Mutating a nanobody against a RelE/ParE family toxin

The target was a type II toxin-antitoxin system RelE/ParE family toxin from Cytophagales.

Target sequence: MYQVKLSNRASKTLEKLADGIYERLVDAIHALADNPRPSDCKKLKGQQGYRIRVGEYRVIYDIEDDQLLVFVIDVGHRREIYR

Starting nanobody, numbered sequentially along the chain: QVQLVESGGGSVQAGGSLRLSCAASGNTSGNYIMGWFRQAPGKEREGVAALNTGSGSTYYADSVKGRFTVSLDNAKNTVYLQMNSLKPEDTALYYCAAPPARTTRSYPLEAFYNYWGQGTQVTVSA

Structure prediction before any mutation:
């Protein structure tokens, strides 16, 4: 089981979201603790990290297997976040 | 928009009991999560328990399961953490916390909680 941490940027984005999308994002992020590489994750091109999709939103995160850590780098709407 | 104030900390002998209170103000319409966290010296803050104030659903860390109980006094907008069979390992600064939005998810991950009280000290002597 991985520990999950959020960047300040990701945390501030989650704070602003409506209840429904917030819950879906929290579920998806929590699930990364059990499986940091779900079937819909994609490794980012040209940079370190992974992306999962939650509706119109994306979660950008990194995995440190030696530390059993998932670090959420960014959360954002797909029109505002490409990674 | 949620303000949280803990109380009820103190010193107690091992095997004793304490009840912590977390008084909430602001938007407290009854369908949100209240979490209890603790931080012992030299350790990271860890989730202890959580309560969904609407459904009554609870979550407990394995280290406290069977010894700690969360409950709600809806009339006072106050959540309690009843701590029984206390051990020296339970010595910590205890915080109550709330997530930024109304949610049914009571995950005990610090990363999901944005509103925090100042903390109340619990000291358990051998």
């Amino acid at each position: 089981m991985y520990q999950v941490k959020l960047s300040n940027r990701a945390s501030k984005t989650l704070e602003k979201l409506a209840d429904g999308i917030y819950e879906r994002l929290v579920d998806a992020i929590h699930a990364l603790a059990d499986n940091p590489r779900p079937s819909d994750c994609k490794k980012l091109k040209g940079q370190q990290g992974y992306r999962i999709r939650v509706g119109e939103y994306r979660v950008i995160y990194d995995i440190e297997d030696d530390q059993l850590l998932v670090f959420v780098i960014d959360v954002g709407h797909r029109r505002e976040i490409y990674r | 928009q949620v303000q949280l104030v803990e109380s009820g900390g103190g010193s107690v002998q091992a095997g004793g009991s304490l009840r912590l209170s977390c008084a909430a103000s602001g938007n407290t319409s009854g369908n949100y999560i209240m979490g209890w966290f603790r931080q012992a010296p030299g350790k990271e803050r860890e989730g202890v328990a959580a309560l969904n104030t609407g459904s009554g659903s609870t979550y407990y860390a394995d280290s406290v399961k069977g010894r700690f109980t969360v409950s709600l006094d809806n009339a006072k907008n106050t959540v309690y953490l009843q701590m029984n069979s206390l051990k020296p390992e339970d010595t910590a600064l205890y915080y109550c916390a709330a997530p930024p939005a109304r949610t049914t998810r009571s995950y005990p991950l610090e990363a999901f909680y944005n509103y925090w009280g100042q903390g109340t000290q619990v000291t358990v002597s051998a």

All structures and binding outcomes here are computed predictions, with no experiments behind them.

The first step, F112I in the nanobody's CDR3 loop, was predicted to weaken binding. It exchanged an aromatic ring for a smaller, branched side chain. Neither the starting design nor the mutant could be placed reliably on the target, so there were no contacts to explain the difference.

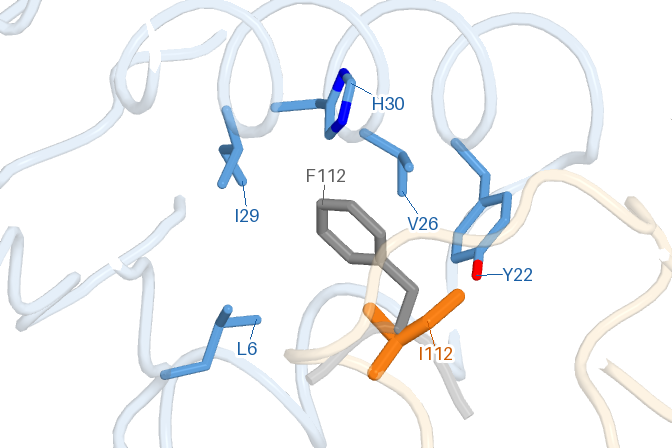
F112I near target L6, Y22, V26, I29 and H30, with the old side chain in gray, the new one in orange and the target's residues in blue. Each close-up shows one of several predicted models, with close polar atoms joined by dashes; the text follows the consensus of the predictions, so the two can differ.

Next came A101V, T103N and Y107T, all in CDR3, and predicted affinity decreased. The mutant still lacked a dependable binding position, and the three effects could not be separated.

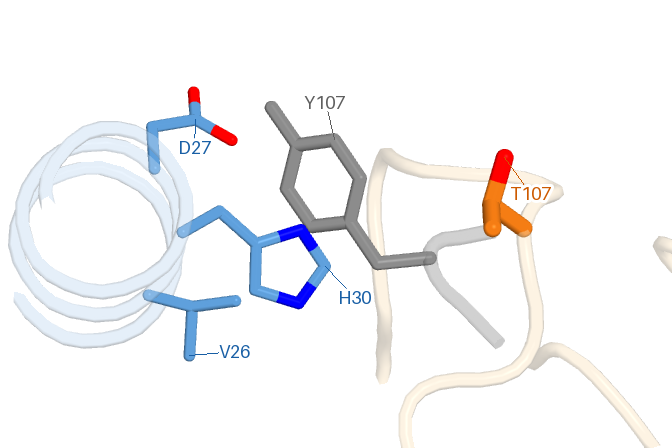
Y107T with target V26, D27 and H30.

A111V was computed to be unfavorable. It added a little hydrophobic bulk to CDR3, but the pose remained uncertain and offered no explanation.

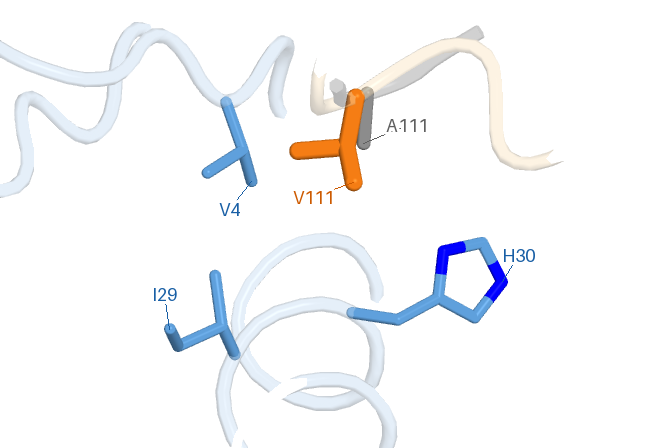
A111V with target V4, I29 and H30, the old binder overlaid on the new pose.

The combination of A101Y, L109M and F112Y was inferior by the score. These CDR3 changes produced no trustworthy interface either, and the starting design remained the running best.

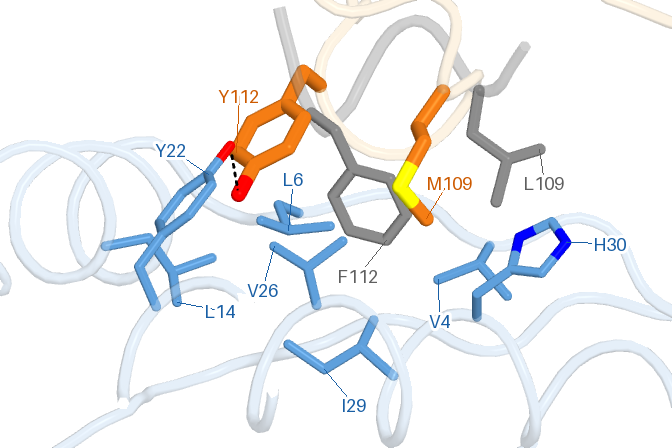
F112Y and L109M with target V4, L6, L14, Y22, V26, I29 and H30.

With Y107N, P108I and F112I, the nanobody was predicted to bind much more tightly. A well-defined complex appeared, with CDR3 against a target helix. Binder N107 and I108 both rested on target H30, I108 also made a backbone hydrogen bond to it, and I112 touched target V26.

Proline has no backbone NH and restricts a loop's shape, so replacing it may have let CDR3 settle against the helix. No variant tested that separately, although the first step showed that F112I alone was not enough. All three mutations were carried forward.

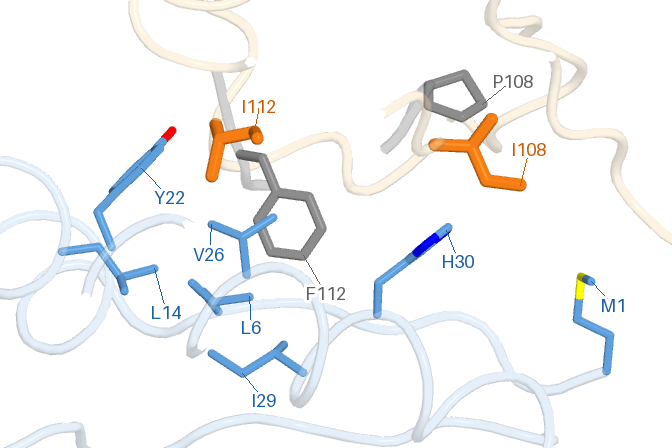
F112I and P108I with target M1, L6, L14, Y22, V26, I29 and H30.

N107G with L109Y was expected to reduce affinity sharply. In the running best, binder N107 lay against target H30, while L109 sat in a hydrophobic patch formed by target V4 and L6 on a strand and I29 on the helix. The mutant had no reliable pose. Glycine may have loosened the loop, or tyrosine may have fitted the patch poorly.

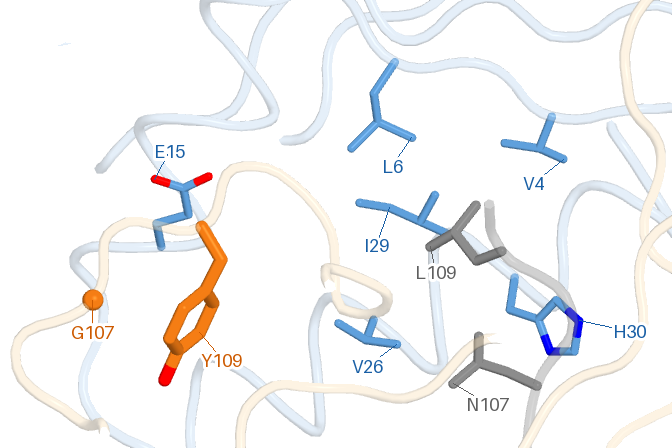
L109Y and N107G overlaid on the earlier design's pose, with target V4, L6, E15, V26, I29 and H30.

Y59F in CDR2, paired with I108V, lowered predicted affinity. Binder Y59 had touched target M1 and H30 and formed a hydrogen bond with D34. Phenylalanine, lacking the hydroxyl, kept only the H30 contact. The shorter V108 retained its backbone bond to H30 but stopped packing against it, and framework D62 lost touch with target M1. Either mutation could have contributed to the decline.

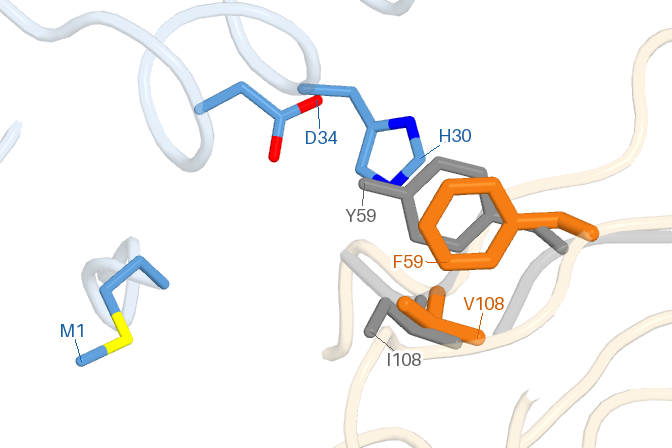
Y59F and I108V with target M1, H30 and D34.

Y59R and R102N together were predicted to bind more weakly. Binder R102, in CDR3, had formed a salt bridge with target D19, leaned on D19 and Y22, and donated hydrogen bonds to the backbone of L14, E15 and L17. The mutant adopted a different pose, in which N102 only grazed target E15 and R59 made no consistent contact.

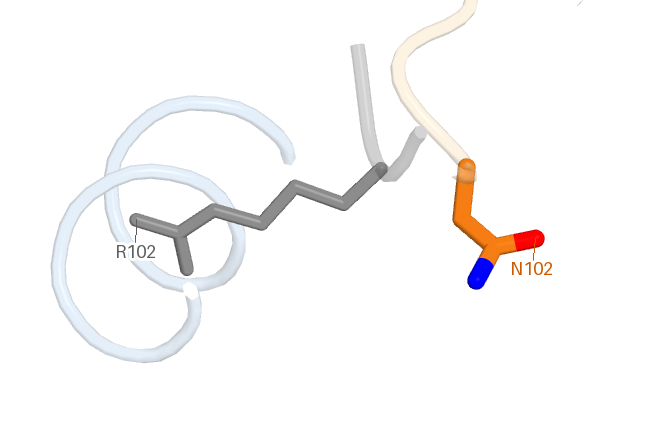
R102N, with the old binder overlaid on the new pose and no target residue near enough to draw.

R102N on its own caused a large drop in predicted affinity. This time the nanobody had no dependable pose. Arginine is long and positively charged, which suited it to reaching both target D19 and the backbone carbonyls near the end of a helix. Short, neutral asparagine presumably could not do both jobs. Why the loss was milder alongside Y59R was unclear, though that variant sat differently.

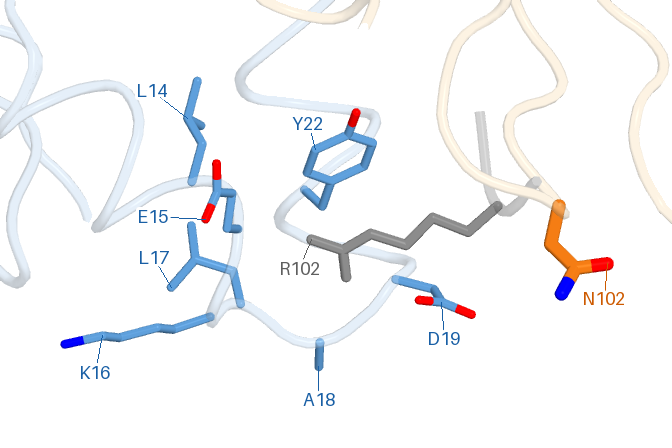
R102N overlaid on the earlier design's pose, with target L14, E15, L17, D19 and Y22.

S106R was computed to be strongly unfavorable. Binder S106 had only brushed target H30, yet the arginine mutant could not be placed with confidence. So slight a contact did not explain the result. Perhaps the loop's shape depended on a small residue here.

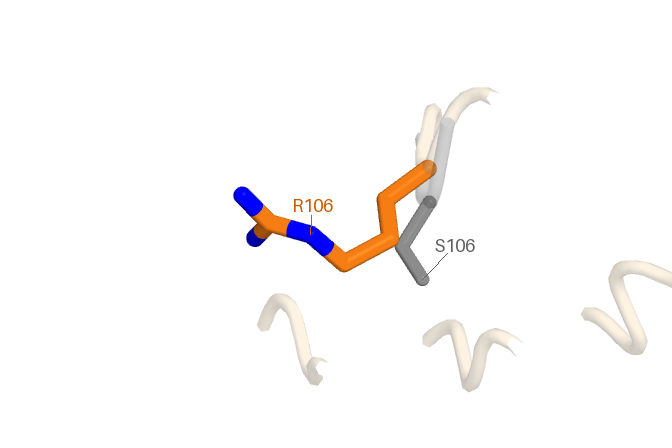
S106R overlaid on the earlier design's pose, with no target residue near enough to draw.

For I112W, predicted affinity fell steeply. Binder I112 had made a hydrophobic contact with target V26, and with tryptophan the defined pose disappeared. The large ring system was probably hard to accommodate between CDR3 and the helix.

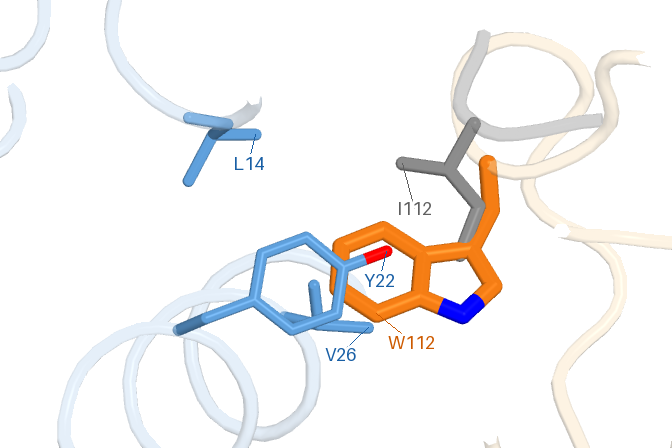
I112W overlaid on the earlier design's pose, with target L14, Y22 and V26.

R105K and S106A, neighbors in CDR3, were expected to enhance affinity greatly. Binder R105 had formed a salt bridge with target D27. K105 still lay against D27, but made a backbone hydrogen bond in place of the bridge, while A106 skimmed target H30 much as serine had.

Elsewhere, binder T104 gained contact with target V26, and D62 gained a hydrogen bond to the backbone of target M1. Binder R102 lost its bond to target L14 and its packing on D19, though it kept the salt bridge, and T103 lost a hydrogen bond to target Y22. These trades suggested a small shift of the loop but did not account for so large a gain. The pair joined the running best.

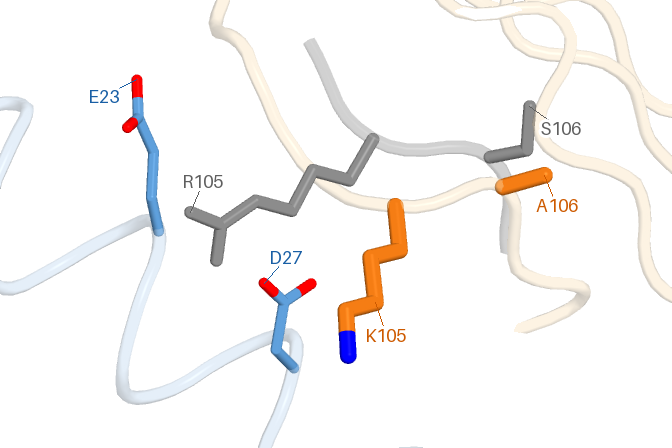
R105K and S106A with target E23 and D27.

Y59L, R102L and L109G gave a design predicted to bind far more weakly. No reliable pose remained. The mutations removed the binder hydroxyl that bonded to target D34, the charge that paired with D19, and the side chain that covered V4, L6 and I29. Their separate costs were unknown.

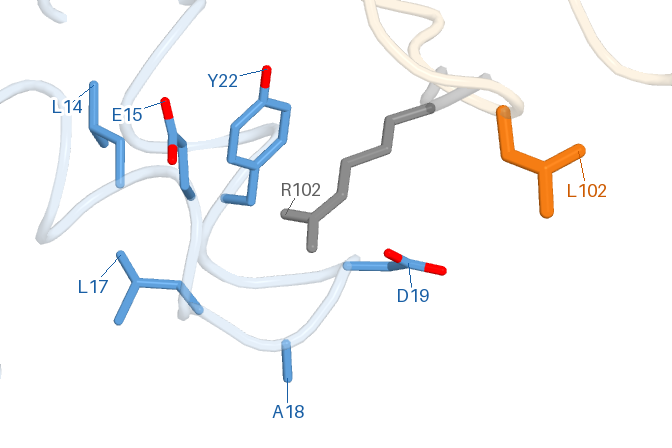
R102L overlaid on the earlier design's pose, with target L14, E15, L17, A18, D19 and Y22.

L109S alone was far inferior by the score. Binder L109 had nestled against target V4, L6 and I29, and the serine mutant had no settled position. A small polar side chain would leave that greasy patch poorly covered, which pointed to the leucine as an anchor.

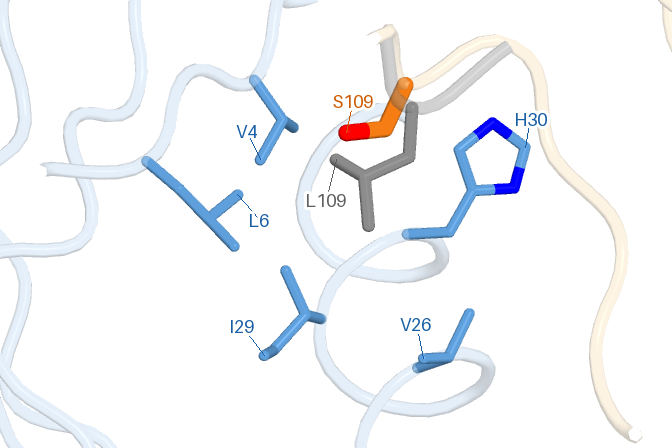
L109S overlaid on the earlier design's pose, with target V4, L6, V26, I29 and H30.

Combining P99M with the reversions K105R and N107Y decreased predicted affinity. Binder M99 just reached target Y22, where proline had made no lasting contact. R105 regained the salt bridge to target D27 in place of the backbone bond. Y107 spread across target V26, D27 and H30 and hydrogen-bonded to D27, and T103 met target Y22 and E23.

However, binder T104 and I112 both lost contact with target V26, and D62 lost its bond to M1. The tyrosine may have displaced useful packing around V26, but it was not tested alone.

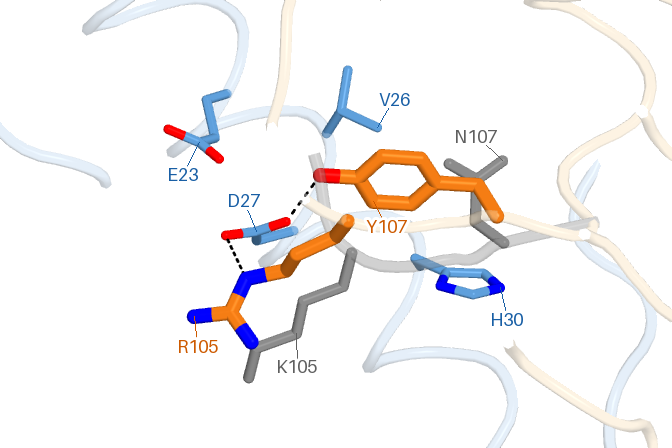
N107Y and K105R with target E23, V26, D27 and H30.

Y59W, T104I and I112W were computed to be highly unfavorable. Each enlarged a binder residue already touching the target: Y59 at M1, H30 and D34, T104 at Y22, E23 and V26, and I112 at V26. The pose became uncertain. I112W had been damaging by itself, so this said little about the other two.

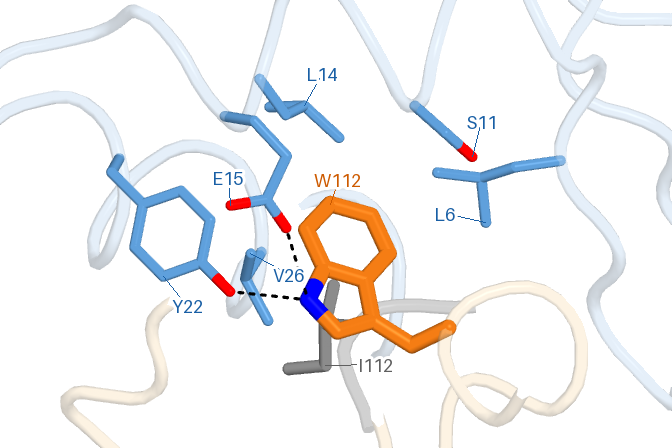
I112W with target L6, S11, L14, E15, Y22 and V26.

N107L, A111R and I112V were expected to reduce affinity substantially. Their predecessors had touched target H30, L6 and V26, respectively, and the mutant had no dependable pose. A long, charged arginine beside hydrophobic target L6 was a plausible problem, but so was a shortened side chain at binder position 112.

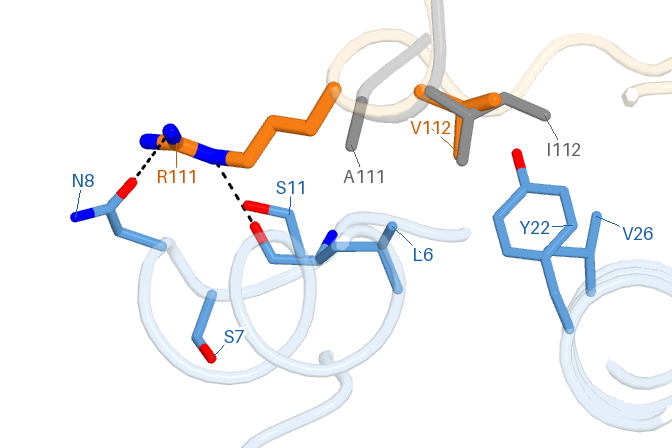
A111R and I112V with target L6, S7, N8, S11, Y22 and V26.

P99L, near the start of CDR3, increased predicted affinity. Where proline had no consistent contact, leucine lightly touched target Y22, and binder T103 came to rest on target Y22, E23 and V26. Binder E44 lost a salt bridge to target K5, while Y59 and D62 lost their hydrogen bonds to D34 and M1. The benefit may have come from reseating the loop more than from leucine's own faint contact. This mutation was kept.

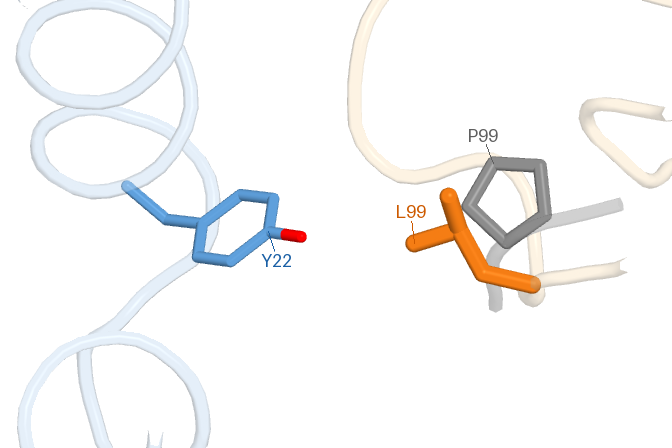
P99L with target Y22.

That design was the best overall. It carried P99L, R105K, S106A, Y107N, P108I and F112I, all in CDR3, and was predicted to bind far more tightly than the start, with a well-defined interface.

Final sequence: QVQLVESGGGSVQAGGSLRLSCAASGNTSGNYIMGWFRQAPGKEREGVAALNTGSGSTYYADSVKGRFTVSLDNAKNTVYLQMNSLKPEDTALYYCAALPARTTKANILEAIYNYWGQGTQVTVSA

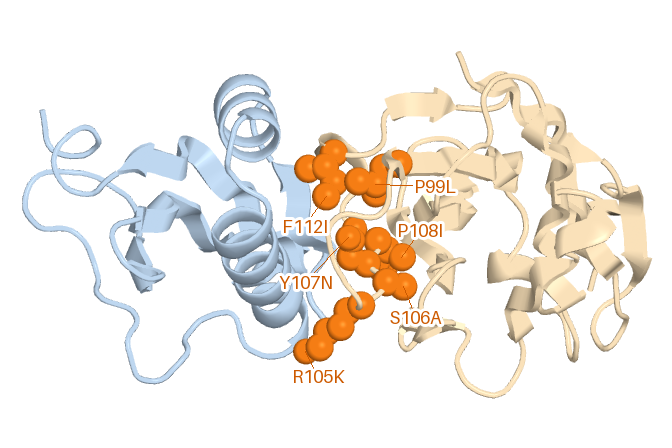
The final complex, with the target in pale blue, the binder in pale orange and side chains that differ from the start as orange spheres.

For this target, the predictions favored a CDR3 lying along the helix from Y22 to H30 and reaching the neighboring strand. Single mutations supported three binder residues most clearly: arginine at 102 for target D19 and the backbone of E15 and L17, leucine at 109 for the V4, L6 and I29 patch, and a medium-sized hydrophobic isoleucine at 112 against V26.

Around them, the favored design set binder N107, I108 and Y59 against target H30, with a backbone hydrogen bond from position 108. Binder T103 packed along the helix, and T104 hydrogen-bonded to target E23. At the strand, binder A111 touched target L6, while E110 and framework R45 engaged K5. Most of this evidence came from contacts or combined mutations, as did the preference for lysine at 105 and alanine at 106. Leucine in place of proline at 99 helped on its own.

The predictions disfavored asparagine at binder position 102, serine at 109, tryptophan at 112 and arginine at 106. They also gave no reason to preserve every polar contact, since salt bridges to target D27 and K5 were given up in steps that improved predicted affinity.